# Side-chain chemistry of a minibinder against a MobA-like NTP transferase

A site that mixes hydrophobic side chains, exposed backbone and charged loops poses a problem of balance: a binder must displace water from the nonpolar surface while finding partners for the polar groups it covers. The MobA-like NTP transferase domain-containing protein from Clostridium presents such a site to the 89-residue minibinder examined here. All structures and outcomes are predictions from a model, and none has been checked by experiment.

Target sequence: MSVDGIVLAAGLSSRVGRYKLALDIQGKTVIERCIESMYDICSNVIVVGGHNYNLLQDILKPYAKVKMILNENYLEGMFSSVKKGLYQVKGDKFFLTPADYPLIKKDTYIKMLSTNSDIVIPTYKNIKGHPVLIKRNIINNILSEEYVSLREFINKHGFSTLCIEDQGILLDIDTDQDYIDILNRAKFY

Starting binder sequence: SKEELLKKLKERSPDFAKAFEELKAKGVSADKLVDLIADAVENLGDAEIVLNKFEAKFKELAGDKLTDEEFQKYSDILMKALKHHMGSY

Predicted complex (target, then binder):
């Protein structure tokens, strides 16, 4: 059984003074930390870029299992990026996460792989986080023109949850304060 | 219901609960704010688009009652709570 990763990296970082995915956390960028948590577990990591595609391509050049793709339609919303990534999946399952989660632990990915539901969403203290784990065999259902978002599909298809002792599944960077908070947490990782 | 939704958001996010009460104290209509929150949660559209629309409507509702710094603070808190409640995507 093989697993791929989809990392959504097409966002604009409009609420952070700098491009958030390239911000440094103890010697690695935000996106590098996100990818490195799943890297050894995944056969391939599909990174869907947009506005800052060329910068991310330069950063991620050393990662042989990373496949960069460009979503020219990134302004249409995150679902357009999800769809671009779905066409590249070859694994029996895949993880899906926005790239701005730099503190998800590798053990979280390992524990999620022990599940067998079509869609698995991790929770920390009953709050849903990332990554989500999805079976490849439902990709065609996701790509149906019936749905306007992945949330709509997930709600109609159904999902299971997995309680995880990893607060990192909730820790995204949207603001400068989020980045400062994550820097402080990373000192003790 | 709107009451149940508000209760869940307050339980899951102390920052949200505090922000909601502070906004009421600054003259923001609680009923209109709850309506905006419920509309966002019930919208099955793309989460990123839904949250951006929420922020724009929140600015229309509350922007004249807040400094720019206050607006950014409350918007960030509300948006994060909604993002986590709605889930990914």
């Amino acid at each position: 059984m093989s697993v791929d990763g989809i990392v959504l990296a097409a966002g604009l970082s409009s609420r952070v003074g700098r491009y958030k995915l390239a911000l440094d956390i103890q010697g690695k960028t935000v996106i590098e930390r996100c990818i490195e948590s799943m890297y050894d577990i995944c056969s391939n990591v599909i990174v869907v870029g947009g506005h800052n595609y060329n910068l991310l391509q330069d950063i991620l050049k050393p990662y042989a299992k990373v496949k960069m793709i460009l979503n020219e339609n990134y302004l249409e919303g995150m679902f357009s990026s999800v769809k671009k990534g779905l066409y590249q999946v070859k694994g029996d399952k895949f993880f899906l996460t926005p790239a701005d989660y730099p503190l998800i632990k590798k053990d979280t990915y390992i524990k999620m792989l022990s599940t067998n539901s079509d869609i698995v969403i991790p929770t920390y203290k009953n709050i849903k986080g990332h990554p989500v784990l999805i079976k490849r065999n439902i990709i065609n259902n996701i790509l149906s023109e019936e749905y306007v978002s992945l949330r709509e599909f997930i709600n109609k298809h159904g999902f299971s949850t997995l309680c995880i002792e990893d607060q990192g599944i909730l820790l995204d960077i949207d603001t400068d304060q989020d980045y400062i908070d994550i820097l402080n947490r990373a000192k003790f990782y | 219901s709107k009451e149940e939704l508000l209760k869940k958001l307050k339980e899951r996010s102390p920052d949200f609960a505090k922000a909601f009460e502070e906004l009421k104290a600054k003259g923001v209509s609680a009923d209109k704010l709850v309506d905006l929150i419920a509309d966002a949660v019930e919208n099955l559209g793309d989460a990123e688009i839904v949250l951006n629309k929420f922020e724009a409507k929140f600015k229309e509702l509350a922007g004249d009652k807040l400094t720019d710094e206050e607006f950014q603070k409350y918007s960030d808190i509300l948006m994060k709570a909604l993002k986590h409640h709605m889930g990914s995507y």

The starting binder meets the target mainly through its loop at residues 43–46, helices 4 and 5, and its C-terminal tail. Each round mutates the parent sequence, meaning the best design so far, and is judged against it. Mutated residues always belong to the binder.

## Round 1: D46L + I49L

Loop residue D46 rests against target G77 and M78 and hydrogen-bonds to the backbone of M78 and F79, while I49 in helix 4 touches target G77. Changing both to leucine is predicted to be severely damaging. No reliable binding pose emerges. Leucine's inability to form side-chain hydrogen bonds is a likely cause, although I49L may contribute.

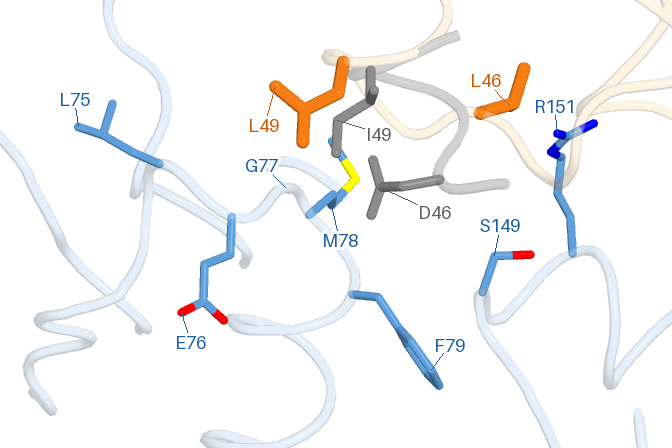
D46L + I49L overlaid on the parent pose near target G77, M78 and F79, with old side chains gray, new ones orange and target residues blue. These views use one predicted model apiece and draw its polar contacts as dashes; some don't hold up in repeat predictions, and the text doesn't count them.

## Round 2: H84F

H84 in helix 5 lies against target I127. Phenylalanine here is predicted to be damaging. The new ring reaches target L170 as well as I127, but binder K80 loses its salt bridge to target D174. The added nonpolar contact may not repay a disturbance of the neighbouring charge pairs.

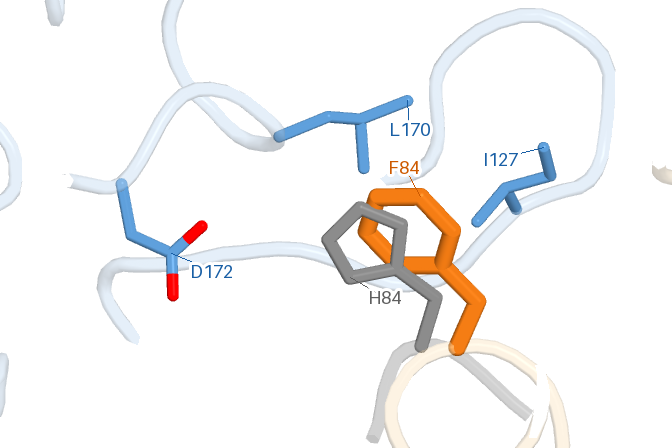
H84F with target I127, L170 and D172.

## Round 3: D46F

Phenylalanine replaces the loop aspartate that bonds to the backbone of target M78 and F79. The predicted effect is strongly damaging, and the binder cannot be placed with confidence. This single mutation isolates position 46, suggesting that a bulky nonpolar ring cannot stand in for a small hydrogen-bond acceptor.

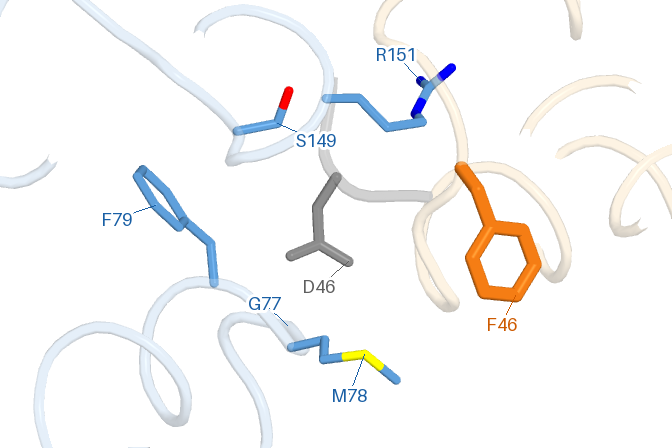
D46F superimposed on the parent pose beside target G77, M78 and F79.

## Round 4: Y89R

The terminal Y89 sits among target M78, L96, P98, H130, V132 and L150, hydrogen-bonding to H130 and the L96 backbone. Mutation to arginine is predicted to be highly damaging. The model finds no convincing complex, plausibly because this largely hydrophobic pocket is a poor environment for a charged group.

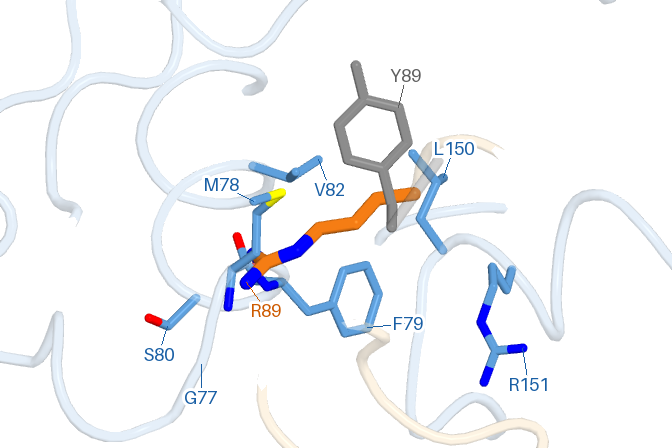
Y89R laid onto the parent pose, with target M78, F79, V82 and L150.

## Round 5: G45I

G45, in the binder loop, forms a backbone hydrogen bond to target R151. Introducing isoleucine is predicted to be severely damaging, leaving no dependable pose. A large β-branched side chain probably crowds the turn or disfavours the backbone shape it needs.

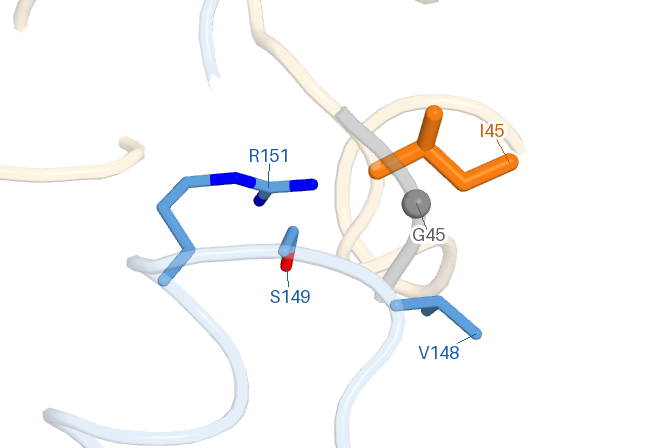
G45I overlaid on the parent pose near target V148, S149 and R151.

## Round 6: E48V + S88E

E48 in helix 4 hydrogen-bonds to the backbone of target M78, and S88 in the tail only grazes target G129, H130, V132 and R151. The pair of mutations is predicted to be tolerated, with no clear gain, so the parent sequence stays.

V48 now makes nonpolar contact with target M78. E88 meets target M78 and H130 and hydrogen-bonds to Y101, but also approaches the negatively charged D172. These gains and costs may cancel.

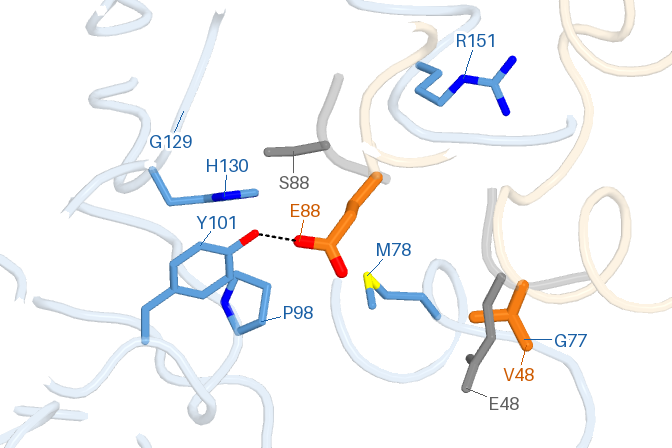
E48V + S88E with target M78, Y101 and H130.

## Round 7: L44M + A47G

Loop residue L44 touches target E152 and bonds through its backbone to target S149, while A47 in helix 4 brushes target R151. The prediction for L44M + A47G is strongly damaging. No trustworthy pose remains to explain it. Both replacements add flexibility and might loosen the junction of loop and helix, but their effects cannot be separated.

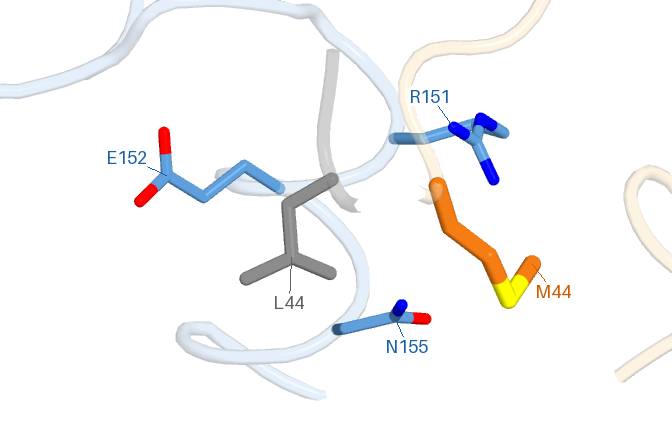
L44M placed on the parent pose beside target R151, E152 and N155.

## Round 8: G45A + S88P

Alanine replaces the loop glycine bonded to target R151, and proline replaces the tail serine that skims the target surface around H130. Together they are predicted to be advantageous, and both enter the parent sequence.

A45 preserves the backbone bond, while P88 settles against target I121, K128, H130 and V132. Binder D46 gains contact with target F79 and binder Y89 a backbone bond to target R151, although binder E48 loses its bond to target M78. Proline may stiffen the tail while supplying nonpolar surface, and alanine appears small enough for the turn. Neither can be credited alone.

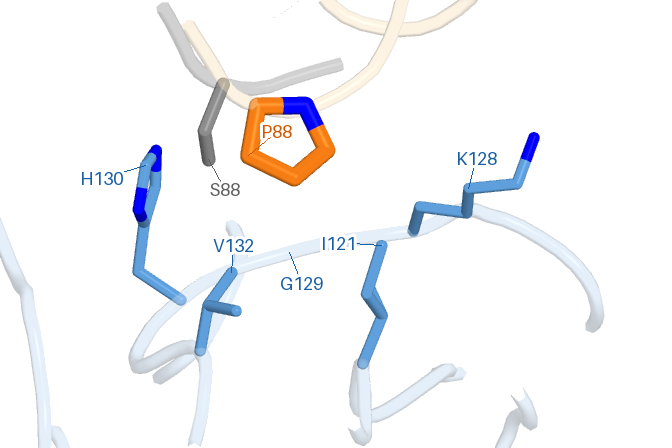
S88P with target I121, K128, H130 and V132.

## Round 9: R12Q

In the current parent sequence, R12 in helix 1 makes only glancing contact with target N126 and I127. Glutamine is predicted to be advantageous and is carried forward. It lies more closely against target I127, perhaps because a shorter, neutral side chain is easier to accommodate beside a hydrophobic one.

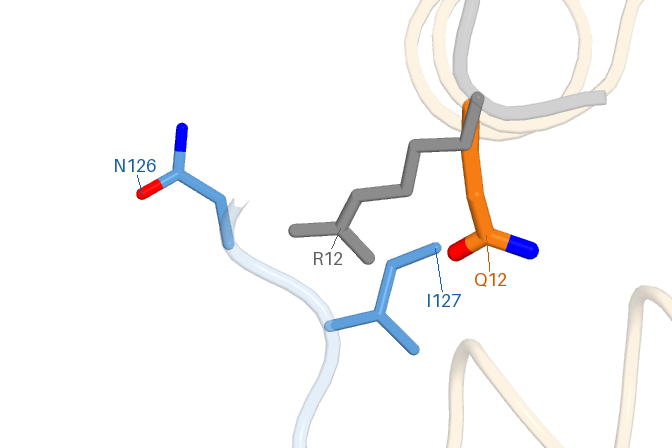
R12Q beside target N126 and I127.

## Round 10: D46Y

D46 now contacts target G77, M78 and F79 and retains its hydrogen bonds to their stretch of backbone. Tyrosine in its place is predicted to be severely damaging, with no credible pose. Its hydroxyl can hydrogen-bond, but at the end of a large ring it presumably cannot reproduce the carboxylate's geometry.

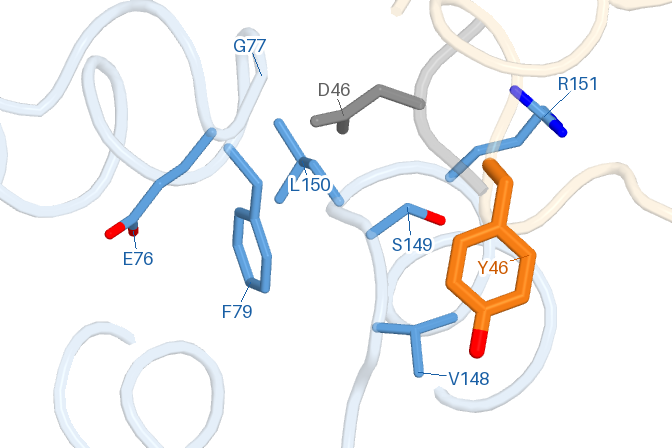
D46Y superimposed on the parent pose near target E76, G77, F79 and R151.

## Round 11: I37L + L44F

I37 in helix 3 has no persistent target contact, whereas L44 touches target E152 and bonds to target S149. This combination is predicted to be strongly damaging.

F44 keeps both interactions, and binder K80 gains a salt bridge to target D174. However, binder D46 no longer packs against target F79, and binder Y89 loses its backbone bond to target R151. These modest shifts do not fully explain so large an effect; either mutation could strain the binder's own packing.

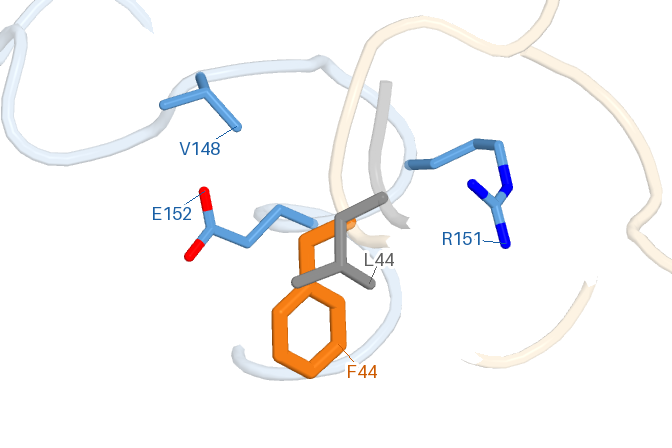
L44F with target V148, R151 and E152.

## Round 12: M79W + Y89I

M79 in helix 5 scarcely reaches target R15. Y89 fills the target pocket, now including L8, and hydrogen-bonds to the L96 and T97 backbone and to R151. Tryptophan and isoleucine at these respective positions are predicted to be damaging.

W79 leans on target R15. I89 stays in the pocket with a backbone bond to target H130, but loses target L8, V132 and the tyrosine's hydrogen bonds. Incomplete filling of the pocket is a plausible cause, though not an isolated one.

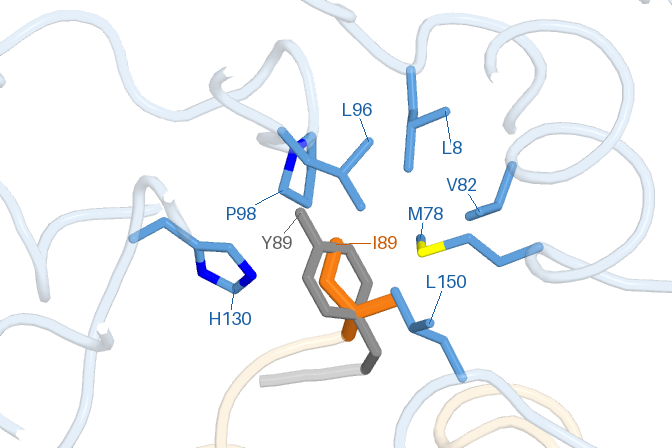
Y89I among target L8, M78, L96, P98, H130 and L150.

## Round 13: M86I

M86 in helix 5 rests on target R151. Exchanging it for isoleucine is predicted to be damaging. I86 touches the same residue, so the contacts offer no explanation; β-branching may simply suit this helix less well.

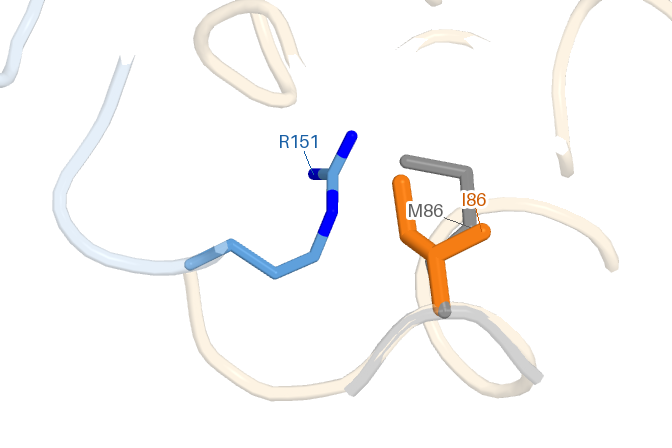
M86I beside target R151.

## Round 14: L44I + P88E

L44 adjoins target S149 and E152, and P88 covers target I121, K128, G129, H130 and V132. A damaging effect is predicted for the double mutation.

I44 keeps its partners and adds target V148. E88 shifts toward target M78 and P98 and bonds to Y101, close to the acidic D100 and D172. Helix 5 gains polar contacts, but binder H84 leaves target I127, and binder Y89 loses its bonds to target T97 and R151. Repulsion and the loss of proline's packing probably contribute, though L44I may share responsibility.

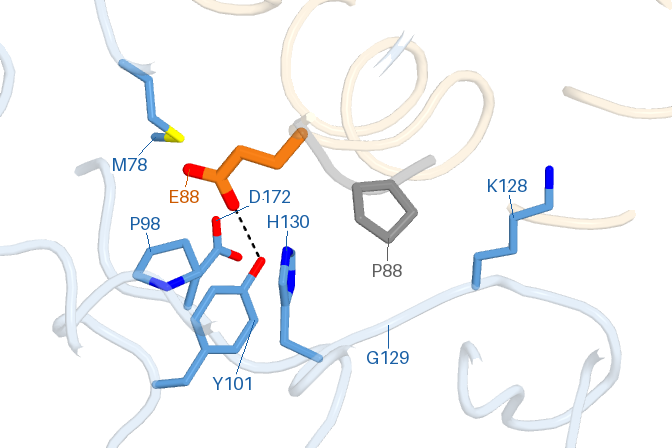
P88E with target M78, P98, Y101, H130 and D172.

## Round 15: D76H + M79Y

On helix 5, D76 forms a salt bridge with target R15, which M79 touches only lightly. The mutations are predicted to be tolerated but essentially neutral, and are not retained. H76 meets target T175 and hydrogen-bonds to D178, Y79 lies against target R15, and binder K80 pairs with target D174. These contacts may just offset the lost salt bridge.

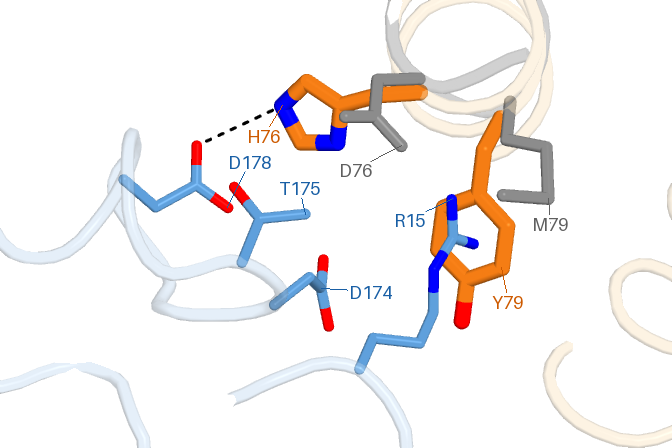
D76H + M79Y with target R15, D174, T175 and D178.

## Round 16: Q12D + Y89R

Q12 contacts target I127, and Y89 occupies the hydrophobic pocket. Giving both a charge is predicted to be damaging.

D12 still touches target I127. Unlike in round 4, the arginine variant has a defined pose, in which R89 contacts target M78 and P98 and forms a salt bridge to D100. It gives up the rest of the pocket, a loss that the salt bridge probably cannot repay. The share due to Q12D is unknown.

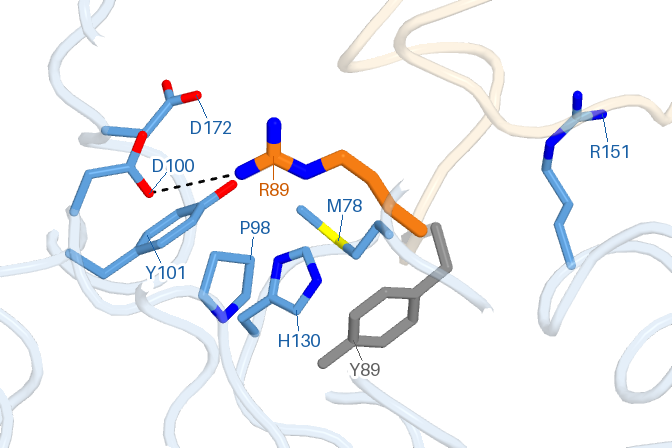
Y89R with target M78, P98 and D100.

## Round 17: Q72D + Y89P

Q72 in helix 5 is in marginal contact with target R15, while Y89 extends to target L8 and L96. The predicted consequence of mutating both is severely damaging. D72 has no stable target partner, and P89 merely grazes target L150 and R151. The vacated pocket is the likeliest explanation, although Q72D is not tested separately.

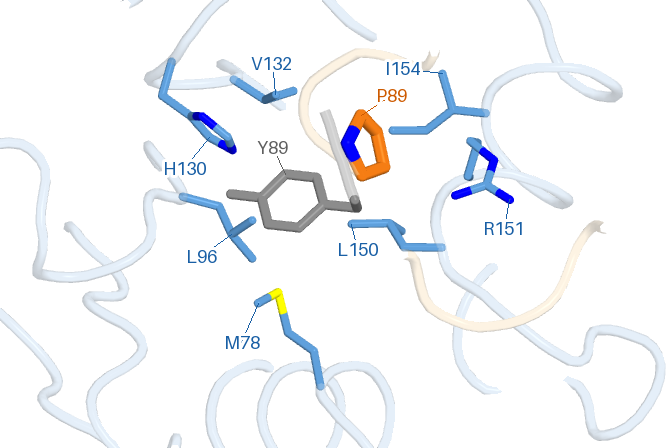
Y89P with target M78, L96, L150 and R151.

## Round 18: M79R + Y89F

M79 sits at the fringe of target R15, and Y89 combines pocket packing with hydrogen bonds to the target L96 and T97 backbone. M79R + Y89F is predicted to be advantageous, and both mutations are kept.

F89 retains the pocket contacts and the backbone bond to target R151, suggesting that the hydroxyl is dispensable in this setting. R79 lies against target R15 despite their like charges and forms a salt bridge to target D174, which binder K83 relinquishes. Binder H84 gains a bond to the target L170 backbone, while binder E48 comes near the like-charged D174. The benefit could arise from the less polar ring, the new charge pairing or both.

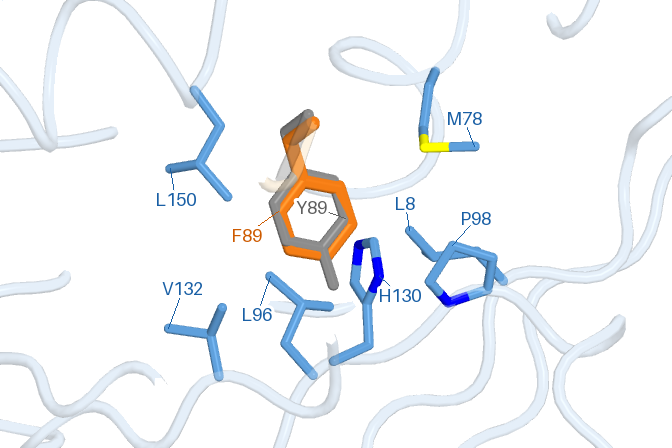
Y89F among target L8, M78, L96, P98, H130, V132 and L150.

## The combined design: R12Q + G45A + M79R + S88P + Y89F

The best design overall comes from round 18. It is predicted to be far better than the start, and its interface is modelled with confidence.

Final binder sequence: SKEELLKKLKEQSPDFAKAFEELKAKGVSADKLVDLIADAVENLADAEIVLNKFEAKFKELAGDKLTDEEFQKYSDILRKALKHHMGPF

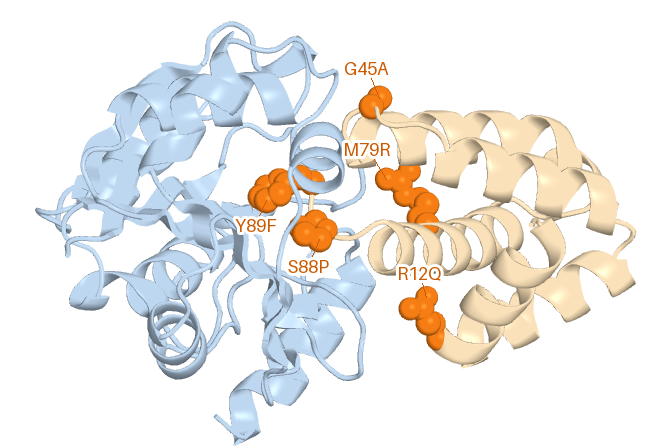
The whole final complex, with the target pale blue, the binder pale orange and side chains that differ from the start as orange spheres.

## What this target asks of a binder

The predictions favour an aromatic residue at binder position 89, filling the pocket formed by target L8, M78, L96, P98, H130, V132 and L150. Phenylalanine and tyrosine both serve, whereas every variant carrying arginine, isoleucine or proline there fares worse. Next to it, proline at 88 is favoured, at least in combination with alanine at 45.

The binder loop at 43–46 appears to be the other anchor. The models favour aspartate at 46, facing the backbone of target M78 and F79, and a small residue at 45, with bulky side chains best avoided at both. Leucine is the safest choice at 44, although its replacements are only examined alongside other mutations.

Around these anchors, the predictions prefer glutamine to arginine at 12, histidine to phenylalanine at 84, and methionine to isoleucine at 86. In the best design, basic residues at 79, 80 and 83 complement target D174, D178 and D172, respectively. Positions 48 and 76 seem more permissive. Throughout, the predictions reward new peripheral contacts only when the loop keeps its hydrogen bonds and the pocket stays filled.